An antibody against the ribonuclease P protein component from Bacillota faces a mixed chemical surface. The site spans helices, strands and loops, with lysines, arginines and acidic residues lying beside leucines, valines and isoleucines. A binder must cover nonpolar side chains while finding partners for the polar groups it takes away from water.

Target sequence: MIVKKKFRLKKDQDFKQVIAANHVQKNRIFVVYSNANEMGYPRVGISVSKKVGSAVTRNRIRRQIRMMVDQIINLEESVDLLIIVRSEYLNGDFEKNSKKLYELIDVPRRIINE

Starting antibody Fv: VH: QVQLQESGPGLVKPSETLSLTCTVSGGSISRRNIYWGWIRQPPGKGLEWIGSIDYDGYAEYNPSLKSRVTISVDTSKNQFSLKMNSMTAADTAVYYCARDVVINPSGRLFGRSIVFAYWGQGTLVTVSS VL: QSALTQPPSVSGAPGQRVAISCTGSSANIGAGNYVHWYQQLPRTAPKLLIYGNSERPSGVPDRFSGSQSGTSASLVITGLQPEDEADYFCQSYDNSRQVLVFGTGTKVTVL

The two are predicted to dock like this:
Amino acid sequence: MIVKKKFRLKKDQDFKQVIAANHVQKNRIFVVYSNANEMGYPRVGISVSKKVGSAVTRNRIRRQIRMMVDQIINLEESVDLLIIVRSEYLNGDFEKNSKKLYELIDVPRRIINE
Amino acid sequence: QVQLQESGPGLVKPSETLSLTCTVSGGSISRRNIYWGWIRQPPGKGLEWIGSIDYDGYAEYNPSLKSRVTISVDTSKNQFSLKMNSMTAADTAVYYCARDVVINPSGRLFGRSIVFAYWGQGTLVTVSS
Amino acid sequence: QSALTQPPSVSGAPGQRVAISCTGSSANIGAGNYVHWYQQLPRTAPKLLIYGNSERPSGVPDRFSGSQSGTSASLVITGLQPEDEADYFCQSYDNSRQVLVFGTGTKVTVL
Repeated sequence: MIVKKKFRLKKDQDFKQVIAANHVQKNRIFVVYSNANEMGYPRVGISVSKKVGSAVTRNRIRRQIRMMVDQIINLEESVDLLIIVRSEYLNGDFEKNSKKLYELIDVPRRIINE
Repeated sequence: QVQLQESGPGLVKPSETLSLTCTVSGGSISRRNIYWGWIRQPPGKGLEWIGSIDYDGYAEYNPSLKSRVTISVDTSKNQFSLKMNSMTAADTAVYYCARDVVINPSGRLFGRSIVFAYWGQGTLVTVSS
Repeated sequence: QSALTQPPSVSGAPGQRVAISCTGSSANIGAGNYVHWYQQLPRTAPKLLIYGNSERPSGVPDRFSGSQSGTSASLVITGLQPEDEADYFCQSYDNSRQVLVFGTGTKVTVL
């Protein structure tokens, strides 16, 4: 799903628009920006700073993040997501990093019962 | 039921540091999708979010206060704390600790919102010149 | 300057309807950020009243209702009771300031 071209946030102007909306959530591993879109489907961008590692390492991380997002993506959501990977990512394994990503973007429906 | 109780001095001199502790009982401080927050209310005025922290120690702060605020968590004592430097008369307020629940009313991806579901009783801090 | 503005006070007789507005902007409510409401009885801590624009926690009477449209939200109390005399605050998130923001507050007086 996320490997398909239409589900990727690719253009610099799209990145800038999502960042400019300034709806952001963070933890030690990720910074995630979001913005509503009009497409009827989600678009996901992944940014890995050159400070994190070599081009080979950054591409491995992008593939891992795409796998993580593919587990939770809903093709009916009209949202743009930009996932920025921080250097702390290297200190965790796939399972730990995926849980930290999901805490930001995959919160289950929750109803407060008081 | 989860309960929160603020403790610390009620009087602080100008330029000194406020130090408050919130003790959590009836539930663990170590929970996903829960943040532990500080909010203040000057007498007769509105509410201002100071900052919140998760059990891993990652904190977010109100940008207007960020330069002089530190929030920390001690999971072994089931407590979190607030330190605020350089106190002035404008900082006189009731200080509340809170349990901040991350909710997702729509169930959609990245539909999260933070709501202050449980509050402590509050403690008045007076900054006396 | 609060990002969310409420009327300072509203009043009504027992049994009547009162409405409290929460006026925001494209940076908060207008960006699709949820609105939550808190009731603060005299000399007590705030208590969650409405979350996610319109959802009531269990134990909150159905005479309290919330709604959102455009850049604004509204809390409505029907069948006003003496115990509803309190301060009411809306709360949302402001994208431009990167801050959880409360409204200016509204005192409800029961006549």

All structures here are computed, so every effect on binding is a prediction rather than a measurement. HC and LC mark the antibody's heavy and light chains, and numbering runs sequentially along each chain. Each variant is built from, and compared with, the best design so far, called the template.

Substituting Y to H at HC position 58, in CDR-H2, gives a far poorer predicted binder. The template's tyrosine rests against target K26, N27 and R28. The smaller histidine ring may cover this stretch less well, but the variant cannot be placed reliably on the target, so its contacts are unknown.

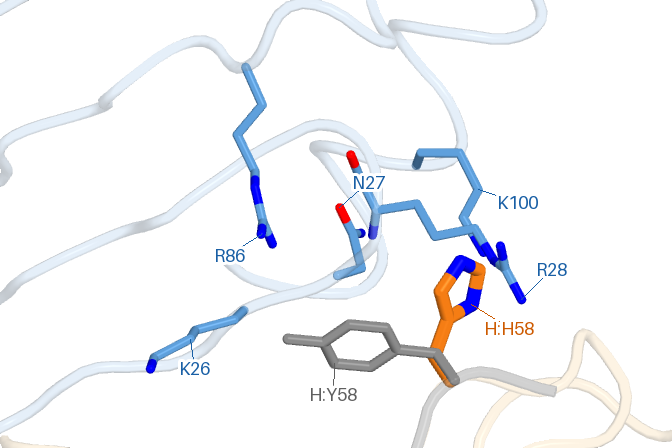
Y to H at HC position 58 is overlaid on the template's pose near target K26, N27 and R28, with the old side chain gray, the new one orange and target residues blue. Throughout, dashed lines are the polar contacts of just the one model drawn; the text follows the consensus of the predictions, so the two can differ.

With N to Y at HC position 104, in CDR-H3, the variant is a much poorer predicted binder. The asparagine lies against target V107 and hydrogen-bonds to its backbone. No dependable model of the new complex emerges, though a bulky ring plausibly cannot reproduce the short amide's bonding geometry.

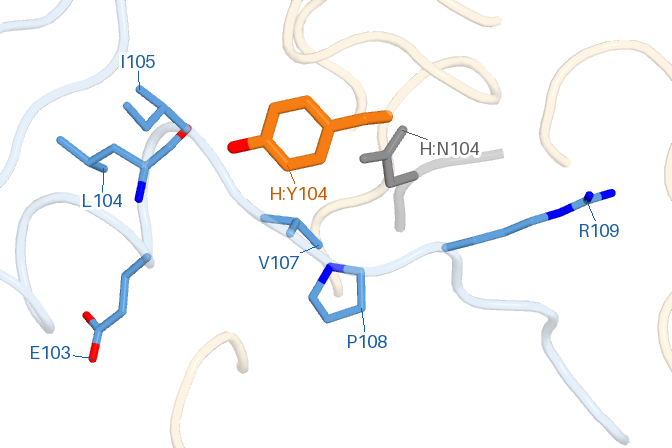
N to Y at HC position 104 is overlaid near target V107, P108 and R109.

Changing R to Y at HC position 32, in CDR-H1, makes a poorer predicted binder. The arginine forms a salt bridge with target E103, although it also sits near the positive charge of target K99. Tyrosine still touches E103 but makes no polar bond to it, a loss that probably outweighs any relief from repulsion.

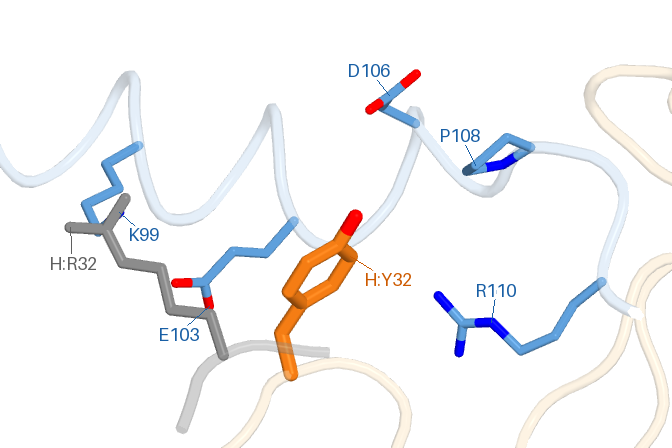
R to Y at HC position 32 appears with target K99 and E103.

The substitution R to S at HC position 32 yields a better predicted binder and becomes the template. Serine replaces the salt bridge to target E103 with a hydrogen bond and puts no charge beside target K99. Tyrosine also removes that charge, so the likely advantage is doing so with a small side chain that still bonds to the glutamate.

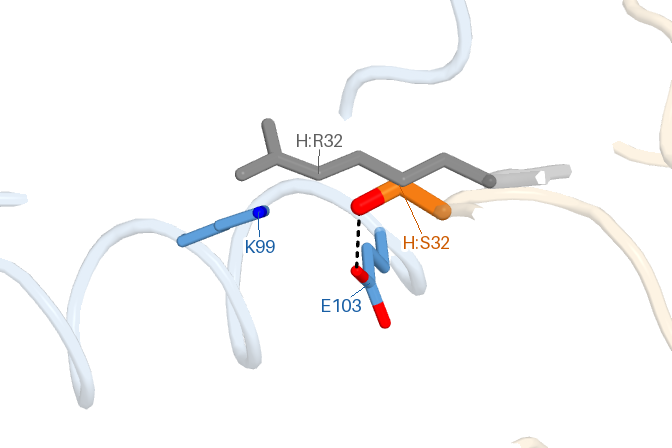
R to S at HC position 32 is shown beside target K99 and E103.

A variant combining G to P at HC position 107, R to S at HC position 112 and Y to W at LC position 93 is a far poorer predicted binder. Of the original residues, only the arginine engages substantially, hydrogen-bonding to target Q25 and touching target L104 and V107. Shortening it may be costly, and proline may distort CDR-H3, but the variant's placement is uncertain and the effects cannot be separated.

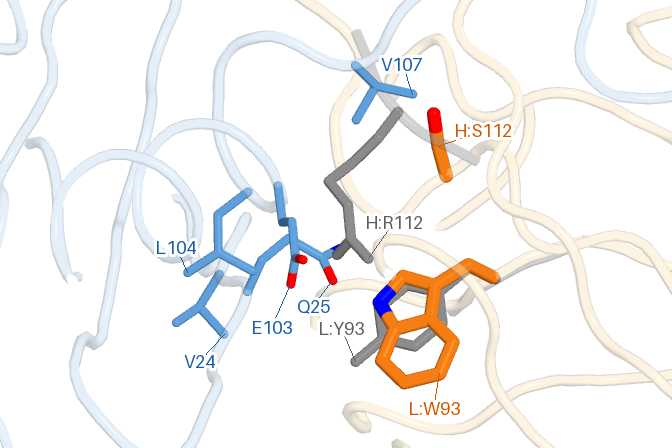
R to S at HC position 112 and Y to W at LC position 93 are overlaid near target V24, Q25 and L104.

A poorer predicted binder results from L to K at HC position 109. Both residues hydrogen-bond through their backbone to target E77, but leucine touches target I72, whereas lysine lies along E77 without forming a salt bridge. The charge apparently gains too little to repay the lost nonpolar contact. HC N104 and HC R112 also lose hydrogen bonds to the target.

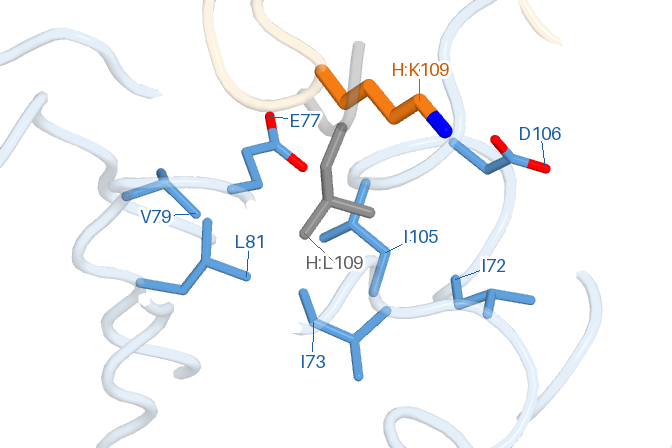
L to K at HC position 109 appears among target I72, E77 and L81.

Together, N to Y at HC position 33 and P to L at HC position 105 make a better predicted binder, and both are carried forward. Where asparagine only grazes target E103, V107 and P108, tyrosine packs against them and hydrogen-bonds to the backbone of target D106. HC Y55 also gains a hydrogen bond to E103. The leucine merely brushes target R109, so the contacts suggest a larger role for the tyrosine, though neither substitution is tested alone.

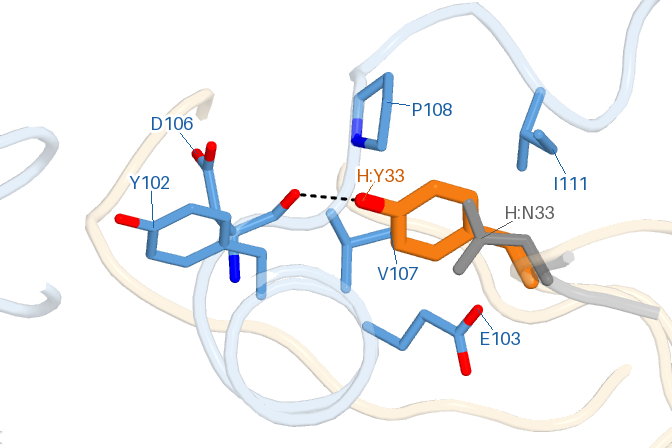
N to Y at HC position 33 is shown with target E103, D106, V107 and P108.

Pairing Y to L at HC position 35 with L to I at HC position 109 produces a poorer predicted binder. In the template, HC Y35 lightly touches target K26 and L104, while HC L109 sits against target I73, E77 and L81. Neither replacement keeps a stable contact, and HC Y55 loses its bond to target E103. Either substitution could be responsible.

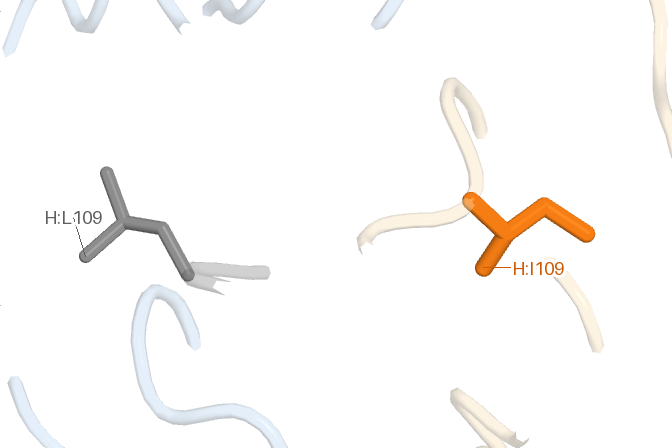
L to I at HC position 109 is shown with the template overlaid on the variant's pose and no target residue near enough to draw.

The variant with I to S at HC position 103, N to V at HC position 104 and G to V at HC position 111 is a much poorer predicted binder. Serine gives up the isoleucine's contact with target I112. HC V104 still touches target V107 but cannot make the amide's hydrogen bond to its backbone. HC position 111 has no lasting contact before or after, though valine could restrict the loop. Any of these changes may contribute.

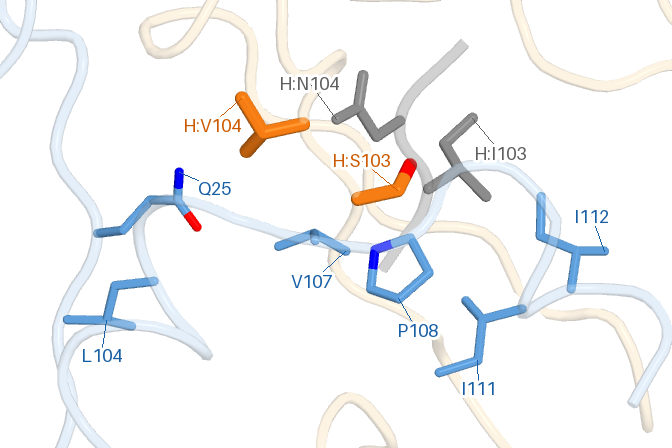
I to S at HC position 103 and N to V at HC position 104 appear with target V107, P108 and I112.

After F to Y at HC position 110, the variant is a comparable predicted binder, and the template stays as it is. The ring exchanges contacts with target S34 and V79 for contacts with target H23 and A36. The added hydroxyl finds no hydrogen-bond partner on the target, consistent with an even trade.

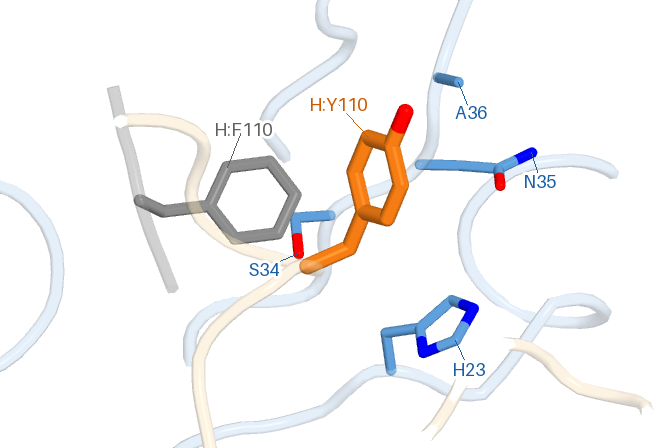
F to Y at HC position 110 is shown in the variant's pose with target H23, S34, N35 and A36.

Combining I to K at HC position 103, R to Y at HC position 112 and Q to S at LC position 98 gives a poorer predicted binder. Lysine keeps the contact with target I112 and adds a bond to the backbone of target R109. Tyrosine stays against target Q25, reaches target V107 and bonds to the backbone of target I105. Serine loses only glancing contacts, and HC F110 leaves target S34. With such apparent gains, the contacts do not explain the result.

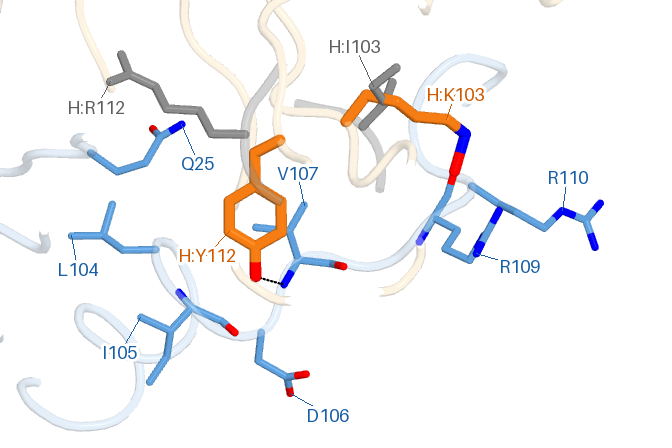
I to K at HC position 103 and R to Y at HC position 112 appear with target Q25, I105, V107 and R109.

The substitutions Y to S at HC position 58, A to N at LC position 31 and Y to L at LC position 51 make a far poorer predicted binder. In the template, HC Y58 covers target K26 through R28 and hydrogen-bonds to target R86, the LC A31 backbone bonds to target H23, and LC Y51 touches target I112. The variant has no trustworthy bound arrangement. Loss of the HC tyrosine is a reasonable suspect, given the histidine result, but is not isolated here.

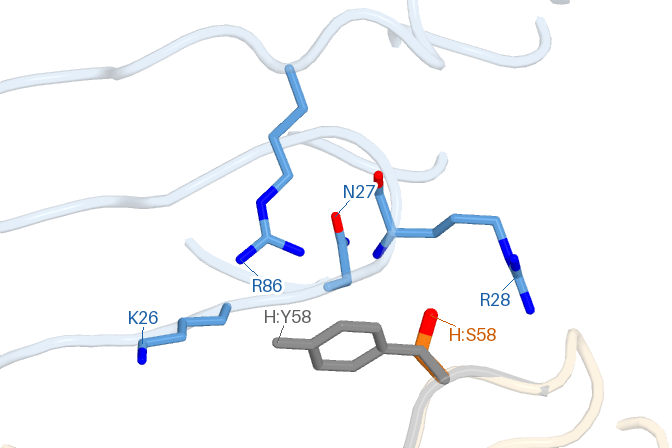
Y to S at HC position 58 is overlaid near target K26, N27, R28 and R86.

With L to I at HC position 109, F to Y at HC position 110 and Y to Q at LC position 93, the variant is a better predicted binder and becomes the template. Isoleucine retains the contacts with target E77 and L81 while exchanging target I73 for I105. The new tyrosine leaves target V79, hydrogen-bonds to target H23 and lies along target S34 through A36. LC Q93 only grazes target V24, but hydrogen bonds appear from LC Q98 to target N22 and from HC R112 to target Q25. Since the tyrosine alone is neutral and the isoleucine also occurs in a poorer variant, the gain may depend on the combination or on the LC substitution.

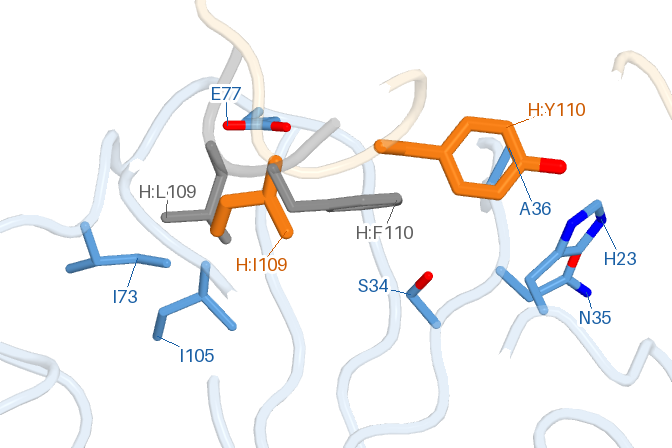
L to I at HC position 109 and F to Y at HC position 110 are shown with target H23, S34, E77 and I105.

Introducing Y to R at HC position 33, Y to I at LC position 51 and S to L at LC position 58 leaves a much poorer predicted binder. Arginine still touches target E103 and P108 but loses target V107, R110 and the bond to the D106 backbone. LC I51 keeps contact with target I112 without bonding to its backbone, and LC L58 scarcely reaches target N113, where serine meets both N113 and E114. These scattered losses seem to outweigh new polar contacts, including a salt bridge from HC R31 to target E114.

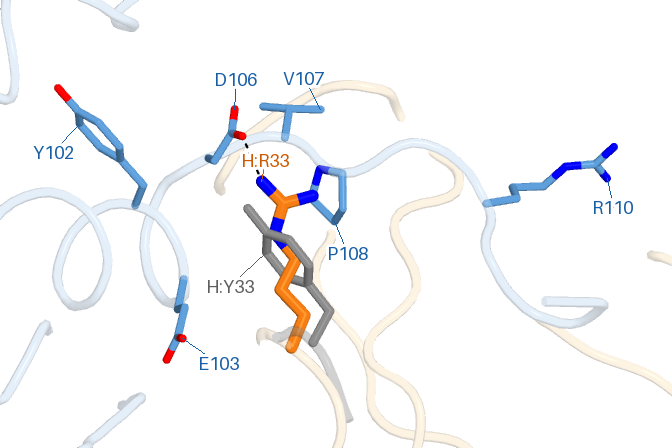
Y to R at HC position 33 appears with target E103, D106, V107 and P108.

The pair S to P at HC position 32 and Y to F at HC position 110 gives a poorer predicted binder. Proline still touches target E103, and phenylalanine still touches target S34 and A36. Each substitution removes a hydroxyl, however, and the hydrogen bonds to target E103 and H23 disappear. Either loss, or proline's rigidity, could account for the decline.

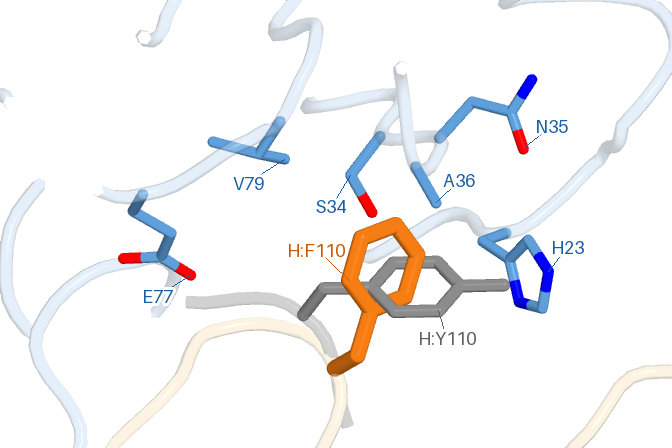
Y to F at HC position 110 is shown with target H23, S34, A36 and V79.

The best design overall carries HC S32, Y33, L105, I109 and Y110 together with LC Q93, and is a far better predicted binder than the starting antibody.

Its sequence: VH: QVQLQESGPGLVKPSETLSLTCTVSGGSISRSYIYWGWIRQPPGKGLEWIGSIDYDGYAEYNPSLKSRVTISVDTSKNQFSLKMNSMTAADTAVYYCARDVVINLSGRIYGRSIVFAYWGQGTLVTVSS VL: QSALTQPPSVSGAPGQRVAISCTGSSANIGAGNYVHWYQQLPRTAPKLLIYGNSERPSGVPDRFSGSQSGTSASLVITGLQPEDEADYFCQSQDNSRQVLVFGTGTKVTVL

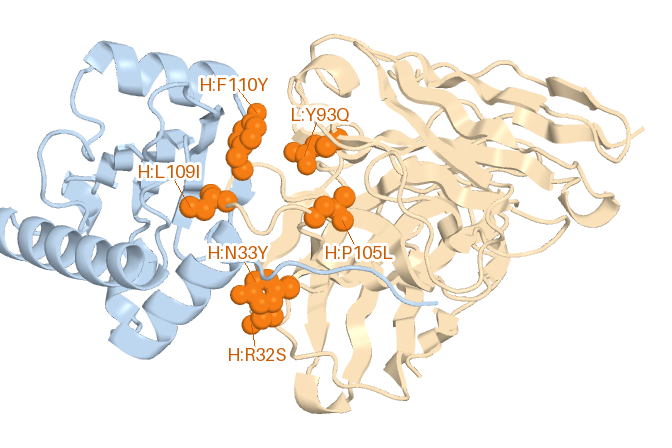
The whole final complex shows the target in pale blue, the binder in pale orange and the side chains that differ from the start as orange spheres.

Against this target, the predictions favor side chains that combine packing with hydrogen bonding. In CDR-H1, that means a small polar residue at HC position 32 facing target E103, and a tyrosine at HC position 33, introduced alongside HC L105, against target D106 through P108. They also favor keeping HC Y58 over target K26 through R28 and the compact amide of HC N104 at the target V107 backbone.

Elsewhere, the modelled interface favors an aliphatic residue at HC position 109 near target L81 and an aromatic ring at HC position 110, with tyrosine preferred in the company of HC I109 and LC Q93. On the weaker evidence of combined substitutions, it favors retaining HC I103 and LC Y51 against target I112, and HC R112 against target Q25. The predictions argue against positive charge at HC positions 32 and 109, tyrosine at HC positions 32 and 104, and replacements that keep a contact while discarding its polar bond.